Interviewer: The target is a four helix bundle protein from Bacteroidota.

Target sequence: MSQALKDRTKKFAIDVWYLCSKIPQTREFNNYVNQLLRCSSSVAANYRAAMRAKSNADFIYKLKIVEEEADESQFFLEILEKISSKQDLRLEIERLIKESDELIAIVVASLKTARSKIKD

Starting minibinder: MEEALREALERRRSPDEVRRLFRDFAREVEDRLTGTDKSLAYIFEEAMDDGNYGVARLLGFAFLDNFEENQ

Co-folded model of the target and the binder:
């Protein structure tokens, strides 16, 4: 069963941080790790902001950011999956890719309806 | 129950009435809910707990729309 999505998105960002702490801090990895940390934390922060939205337009705007950052998180996770030689991280990376897919699906469903309710 | 919930959302009925209708409907169709449907229901409850009834209303519609698409 799904938990409160505020907690779930925060856990996603924290889990990404723990994953990244195990990736070598080298020139080859640093840019991907830094970008992944930025976008995964942005997912959680913008979801939290969306739940405090003061208007439907504000809600839609924040959720669009969540969708974009979740998709970008998935992209960098997929890159790390391919370039990391650490087999012990493979399952965790795959789990986080699946989690980002689920977050995207939830946000896309919400946006589809929210846009229809605000459309002029 | 689905029509009653949709009407309550459309008419902007009280948060207590909407929440009750939402829970009654979700319980009735529990066996047919996808993972996304269940997640939308949790988000609806989060918005209700936070007192953000505007967001909750949108999420109630999203739940119904997604449920209908998956039947």
């Amino acid at each position: 069963m799904s938990q409160a999505l505020k907690d779930r998105t925060k856990k996603f960002a924290i889990d990404v941080w723990y994953l990244c702490s195990k990736i070598p801090q080298t020139r080859e990895f640093n840019n991907y790790v830094n970008q992944l940390l930025r976008c995964s934390s942005s997912v959680a922060a913008n979801y939290r902001a969306a739940m405090r939205a003061k208007s439907n337009a504000d809600f839609i705007y924040k959720l669009k950011i969540v969708e974009e950052e979740a998709d970008e998180s998935q992209f960098f996770l997929e890159i790390l999956e391919k370039i990391s030689s650490k087999q012990d991280l493979r399952l965790e990376i795959e789990r986080l890719i699946k989690e980002s897919d689920e977050l995207i699906a939830i946000v896309v469903a919400s946006l589809k309806t929210a846009r229809s309710k605000i459309k002029d | 129950m689905e029509e009653a919930l949709r009407e309550a959302l459309e008419r902007r009925r009280s948060p207590d009435e909407v929440r009750r209708l939402f829970r009654d409907f979700a319980r009735e169709v529990e066996d047919r809910l996808t993972g996304t449907d269940k997640s939308l229901a949790y988000i609806f409850e989060e918005a209700m707990d936070d007192g953000n009834y505007g967001v909750a209303r949108l999420l109630g519609f999203a739940f119904l729309d997604n449920f209908e698409e998956n039947q």

Nothing here is measured in a lab: the structures are predicted, and each effect is judged by a computed score.

The first design swaps Glu46→Gln in the binder's third helix. What happens?

Designer: Glu46 rests against the target's Ala4 and Lys6, and hydrogen-bonds to Tyr47 and the backbone of Leu5 and Lys6. With glutamine, predicted affinity is lower, and no reliable pose emerges. The two side chains have nearly the same shape, so the missing charge probably matters: a carboxylate is a strong partner for backbone NH groups. The starting sequence remains the working design.

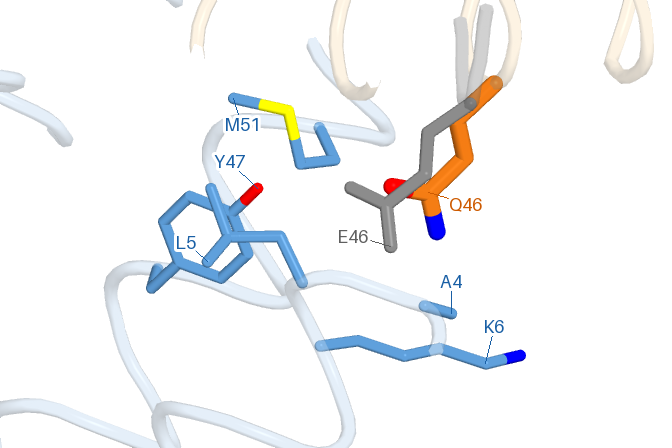
Glu46→Gln, with the old side chain in gray, the new one in orange, and the target's Leu5, Lys6 and Tyr47 in blue. Only one of the repeated predictions is pictured each time, with dashes for its possible hydrogen bonds; the description keeps to bonds found in a majority of the models.

Interviewer: What about Asn66→Val, in the binder's fourth helix?

Designer: Asn66 only grazes the target's Ala109. Computed binding goes up, and Val66 joins the working design. Valine makes the same faint contact, while the binder's Asn52 loses a hydrogen bond to the backbone of the target's Ala53. The contacts don't explain the gain.

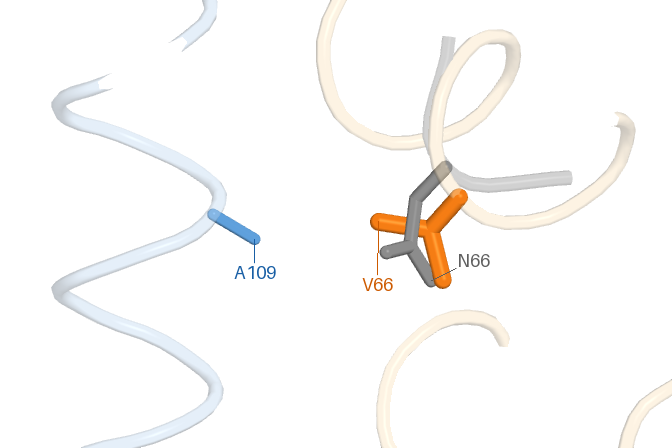
Asn66→Val beside the target's Ala109.

Interviewer: And Ala47→Trp, back in the third helix?

Designer: The binder's Ala47 lightly touches the target's Met51. Predicted affinity decreases sharply, and the binder can't be placed with confidence. There is probably too little room for an indole ring where a methyl group sat, so alanine stays.

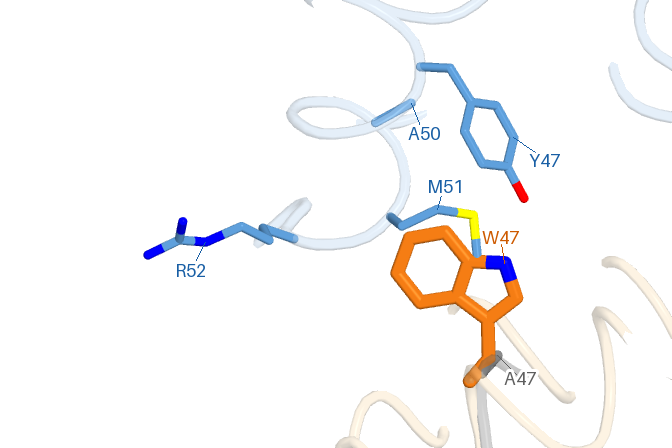
Ala47→Trp, overlaid on the earlier pose, near the target's Tyr47, Ala50, Met51 and Arg52.

Interviewer: One helical turn away is Ile43→Met. How does that fare?

Designer: Ile43 lies against the target's Leu5 and Met51. The new design is far superior by the score, and Met43 is carried forward. It keeps Leu5 and trades Met51 for the target's Tyr47 and Ile106, while the binder's Asn52 regains its bond to the target's Ala53. A long, flexible side chain seems to reach across this hydrophobic patch better than branched isoleucine.

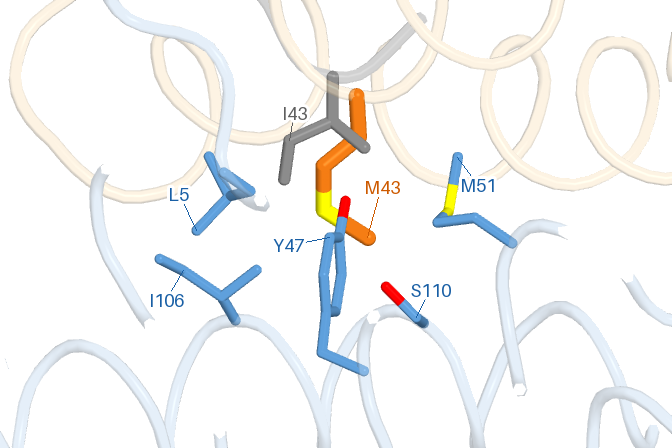
Ile43→Met among the target's Leu5, Tyr47, Met51 and Ile106.

Interviewer: What does Asp65→His do?

Designer: Asp65, in the fourth helix, hydrogen-bonds to the target's Thr113. Computed binding goes down a long way. Histidine makes no such bond and merely brushes the target's Lys112 and Thr113. The bulkier ring, without a negative charge, may be a poor match here. Asp65 is retained.

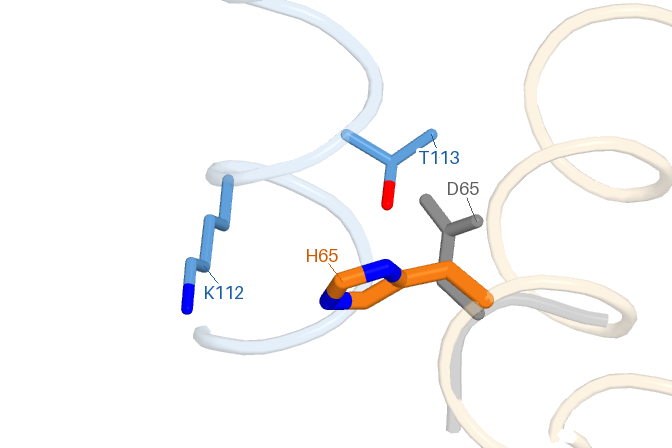
Asp65→His next to the target's Lys112 and Thr113.

Interviewer: Next come Tyr42→Leu, Glu46→Phe, Leu58→Gly and Ala62→Glu together.

Designer: The binder's Tyr42 contacts the target's Gln3, and Glu46 holds its bonds to Leu5, Lys6 and Tyr47. In the fourth helix, Leu58 nestles among the target's Asn56, Phe59, Ala114 and Lys117, and Ala62 meets Thr113. Predicted affinity is much lower, with no dependable pose, and none of the swaps is kept. Hydrogen bonds and packing are disturbed at once, so no single swap can be blamed.

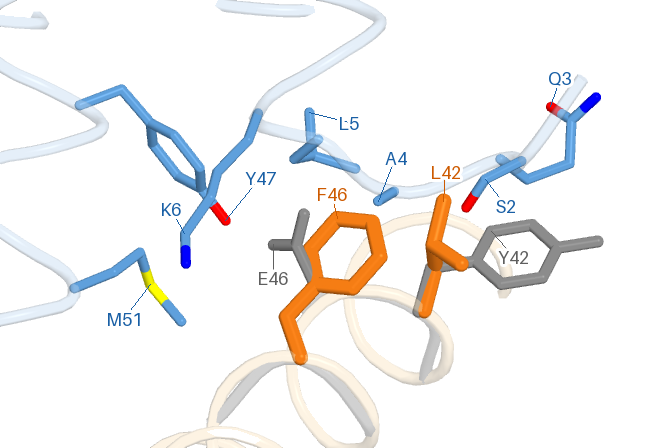
Glu46→Phe and Tyr42→Leu, overlaid on the earlier pose, by the target's Gln3, Leu5, Lys6 and Tyr47.

Interviewer: Suppose Ala62→Leu is the only swap.

Designer: Ala62 sits directly against the target's Thr113. This design is far inferior by the score, and its placement is uncertain. The helices probably approach too closely here for leucine, so the working design keeps alanine.

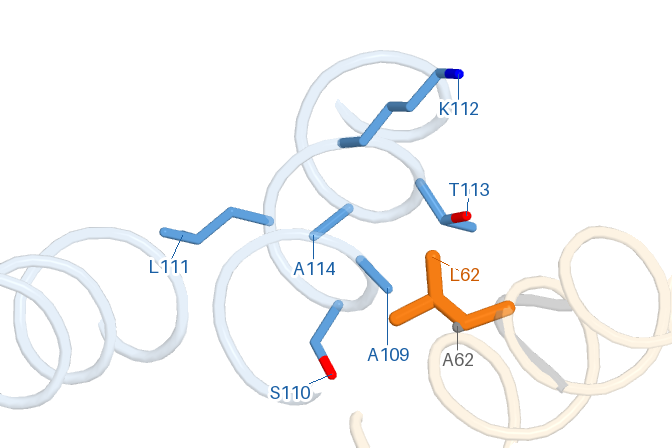
Ala62→Leu, overlaid on the earlier pose, facing the target's Ala109, Ser110 and Thr113.

Interviewer: How about Asp50→Ala?

Designer: Asp50, in the third helix, forms a salt bridge with the target's Lys6. Predicted affinity is about the same, and the swap isn't adopted. Alanine gives up the bridge and just skims the target's Met51, while the binder's Glu46 now leans on Lys6. The bridge appears dispensable, perhaps because water competes for both charges.

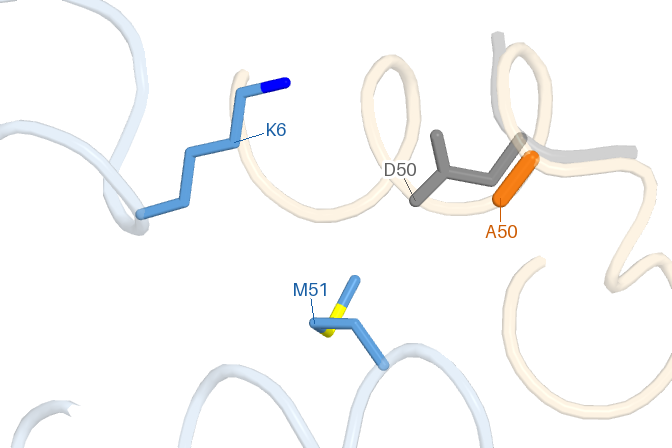
Asp50→Ala near the target's Lys6 and Met51.

Interviewer: And Glu46→Phe by itself?

Designer: Glu46 bonds to the target's Tyr47 and the backbone of Leu5 and Lys6. Computed binding goes down steeply, leaving no trustworthy pose, so glutamate stays. A phenyl ring can't replace those bonds and may crowd the site. This swap alone could account for the earlier combination's result, though that doesn't clear its companions.

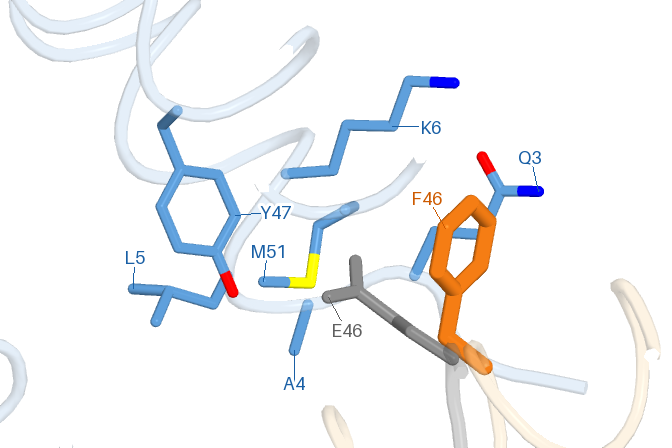
Glu46→Phe by the target's Leu5, Lys6 and Tyr47.

Interviewer: What comes of Phe61→Leu?

Designer: Phe61, in the fourth helix, lies along the target's Lys117. The two designs are roughly level by the score. Leucine makes the same contact, which suggests the lysine's carbon chain needs no aromatic partner. The working design keeps Phe61.

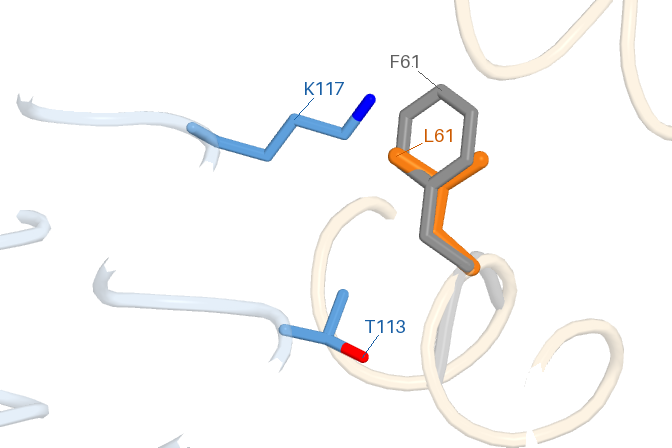
Phe61→Leu near the target's Thr113 and Lys117.

Interviewer: What about Leu40→Ile?

Designer: Leu40, in the third helix, has only glancing contact with the target's Ile106, Ala109 and Ser110. Predicted affinity increases, and Ile40 enters the working design. Its own contacts are just as light. Elsewhere, the binder's Asp65 settles against the target's Thr113, and Met43 slips off Ile106. A small shift in seating may be responsible, but the contacts give no clear reason.

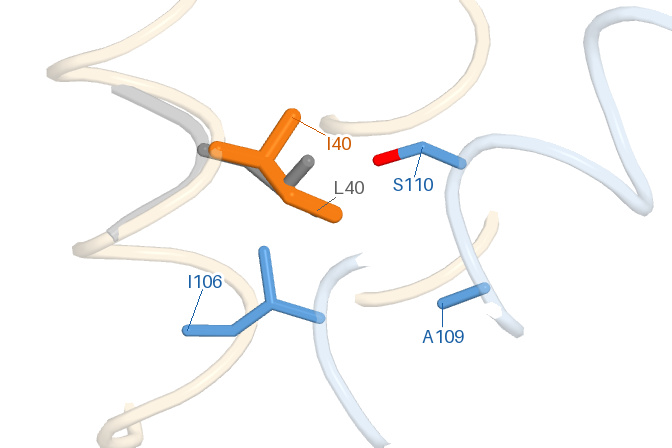
Leu40→Ile opposite the target's Ile106, Ala109 and Ser110.

Interviewer: Now Glu46→Gln, Asn52→Asp, Leu58→Met and Phe61→Ile arrive in one design.

Designer: Glu46 bonds to the target's Leu5, Lys6 and Tyr47. Asn52, in the loop between the binder's third and fourth helices, bonds to the backbone of the target's Met51 and Ala53. Leu58 fills its hollow by the target's Phe59, and Phe61 meets Lys117. Predicted affinity decreases greatly, no convincing pose is found, and the set is dropped. Gln46 is already unfavorable alone, but the others' shares can't be separated.

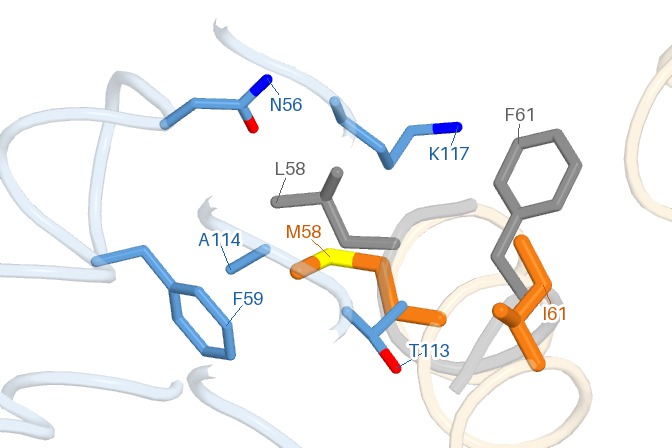
Leu58→Met and Phe61→Ile near the target's Asn56, Phe59 and Lys117.

Interviewer: What if just Leu58→Gln is swapped?

Designer: Leu58 touches the target's Asn56, Phe59, Ala114 and Lys117, bridging two target helices. With glutamine, the design is much inferior by the score. Gln58 still meets Asn56 and Phe59, and even hydrogen-bonds to Asn56, but it loses Ala114 and Lys117. The binder's Thr36 and Asp65 also lose packing. One new bond apparently can't make up for a well-fitted hydrophobic side chain, so leucine remains.

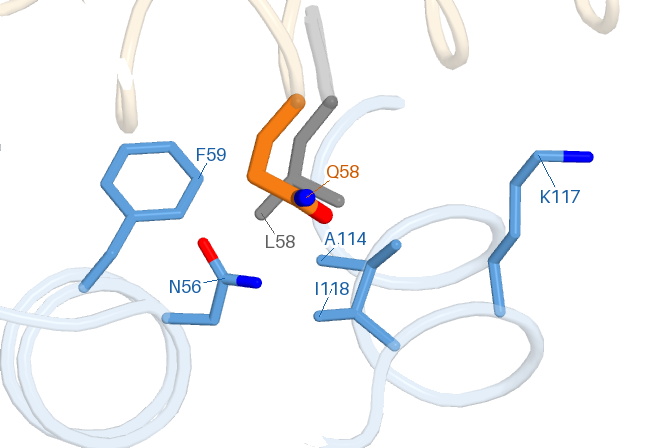
Leu58→Gln among the target's Asn56, Phe59, Ala114 and Lys117.

Interviewer: How does Asp65→Thr turn out?

Designer: Asp65 now both hydrogen-bonds to the target's Thr113 and presses against it. Predicted affinity is far lower, so aspartate stays. Threonine keeps a hydrogen bond to Thr113 but loses the packing, so that bond alone seems insufficient. Like histidine, it lacks aspartate's shape and negative charge, which may matter on a target helix carrying Lys112 and Lys117.

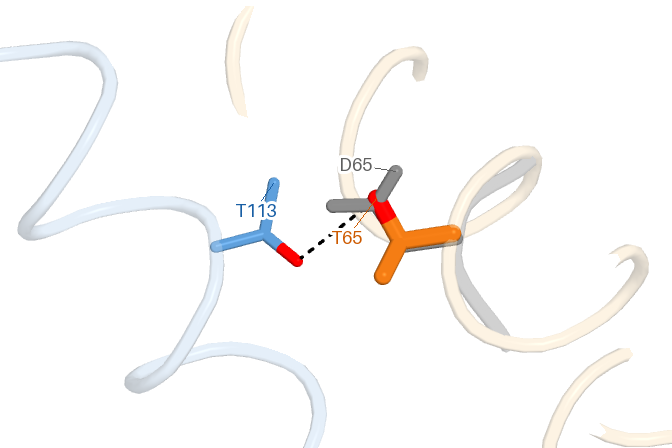
Asp65→Thr beside the target's Thr113.

Interviewer: And Leu58→Asn?

Designer: The starting point is again leucine among the target's Asn56, Phe59, Ala114 and Lys117. Computed binding goes down heavily, and the pose becomes unreliable. Asparagine is close to leucine in shape but polar, so, as with glutamine, the likely cost is lost hydrophobic contact. Leu58 is kept.

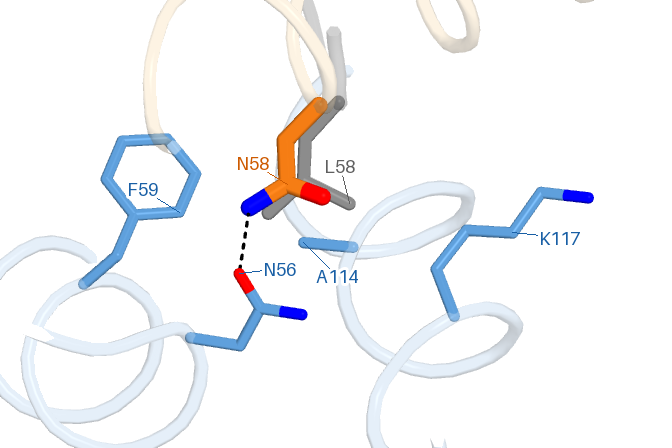
Leu58→Asn with the target's Asn56, Phe59, Ala114 and Lys117.

Interviewer: What happens with Ile40→Pro, Tyr42→His, Glu46→Met and Ala62→Gly combined?

Designer: Ile40 grazes the target's Ile106, Ala109 and Ser110, and Tyr42 rests on Ser2 and Gln3. Glu46 makes its usual bonds, and Ala62 abuts the target's Thr113. The design is far inferior by the score, has no well-defined pose, and is set aside. Proline and glycine tend to destabilize helices, and methionine can't reproduce the carboxylate's bonds. Any of these could contribute.

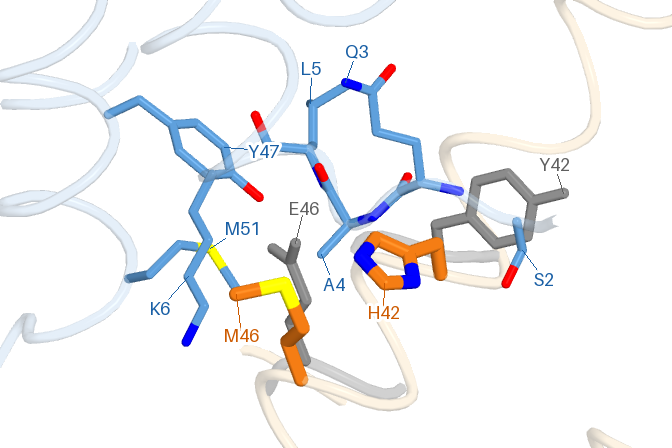
Glu46→Met and Tyr42→His, overlaid on the earlier pose, by the target's Ser2, Gln3, Leu5 and Lys6.

Interviewer: Then there is Glu46→Asp.

Designer: Glu46 lies against the target's Ala4, Leu5 and Lys6, bonding to the backbone of the latter two and to Tyr47. Predicted affinity is higher, and Asp46 goes into the working design. It keeps the bonds to the target's Lys6 backbone and Tyr47, loses the one to Leu5, and fits against Lys6, Tyr47 and Met51. The binder's Met43 also reaches the target's Leu63, and Asp50 reaches Arg52. The same charge on a shorter side chain may let the helix sit closer.

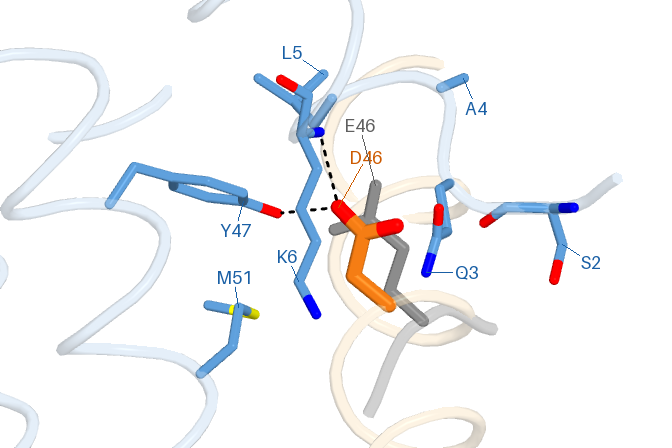
Glu46→Asp among the target's Leu5, Lys6, Tyr47 and Met51.

Interviewer: What about Ser39→Gly, Tyr42→Ala, Asp50→Tyr and Val55→Ala together?

Designer: The binder's Ser39 hydrogen-bonds to the target's Arg8 and touches Ile106, while Tyr42 now only brushes Ser2 and Leu5. Asp50 pairs with the target's Lys6 and contacts Arg52, and Val55, in the fourth helix, meets Phe59. Computed binding goes up, and all four are carried forward.

Tyr50 lies against the target's Met51 and Arg52, Ala55 keeps Phe59, and Gly39 and Ala42 make only faint contacts. The binder's Met43 regains the target's Ile106, though Leu59 loses Met51. The new aromatic contact may help, as may the trimming of three side chains, but no swap is tested separately.

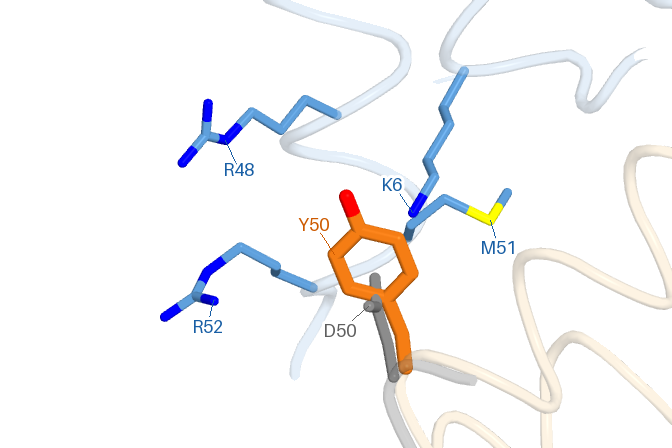
Asp50→Tyr near the target's Lys6, Met51 and Arg52.

Interviewer: And Asp46→Ala?

Designer: In this working design, Asp46 bonds to the target's Tyr47 and the backbone of both Leu5 and Lys6, and also contacts Met51. Predicted affinity decreases, so aspartate stays. Alanine keeps only the Met51 contact, and the binder's Met43 loses the target's Leu63. That suggests a small side chain isn't enough, and the carboxylate itself contributes.

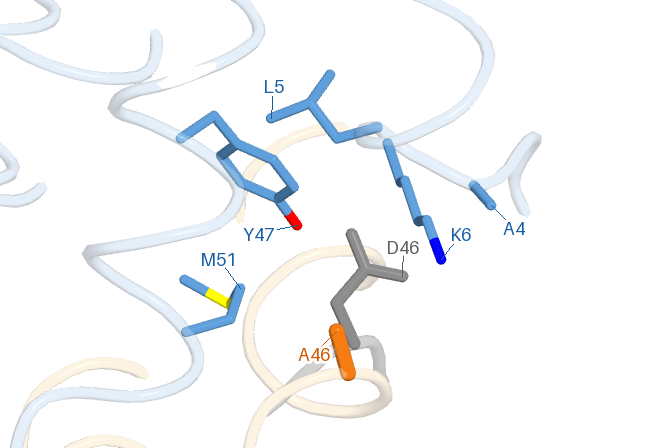
Asp46→Ala by the target's Leu5, Lys6, Tyr47 and Met51.

Interviewer: Which design is best overall?

Designer: The one carrying Ser39→Gly, Leu40→Ile, Tyr42→Ala, Ile43→Met, Glu46→Asp, Asp50→Tyr, Val55→Ala and Asn66→Val. Its predicted affinity is far higher than the start's, and its interface is modelled with confidence.

Final sequence: MEEALREALERRRSPDEVRRLFRDFAREVEDRLTGTDKGIAAMFEDAMDYGNYGAARLLGFAFLDVFEENQ

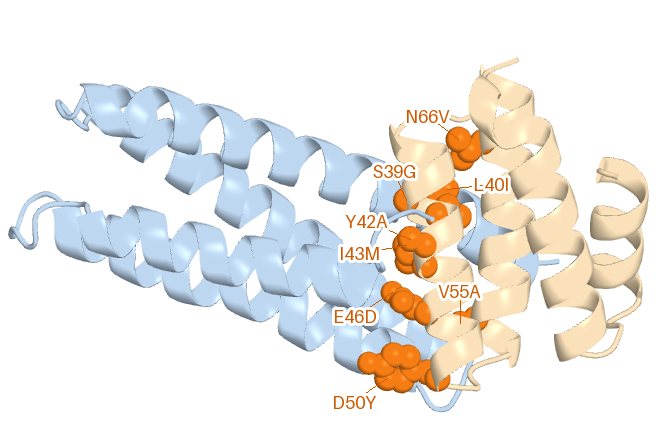
The whole final complex, with the target in pale blue, the binder in pale orange, and side chains that differ from the start as orange spheres.

Interviewer: So what does this target want from a binder?

Designer: In the binder's third helix, the predictions favor methionine at 43, spanning the target's Leu5, Tyr47, Leu63 and Ile106. They favor a carboxylate at 46, preferably aspartate, bonding to the target's Tyr47 and the backbone of Leu5 and Lys6.

In the fourth helix, they favor leucine at 58, between the target's Phe59 and Ala114, and aspartate at 65, against Thr113. The binder's Asn52 and Glu69 add backbone bonds and a salt bridge to the target's Lys112, respectively, though neither is tested alone.

Ile40 and Val66 are favored for unclear reasons, and Tyr50 only as part of a group. Position 61 accepts leucine or phenylalanine, and the salt bridge from 50 looks optional. The predictions argue against bulk at the binder's 47 and 62, polar side chains at 58, and giving up the carboxylate at 46 or 65.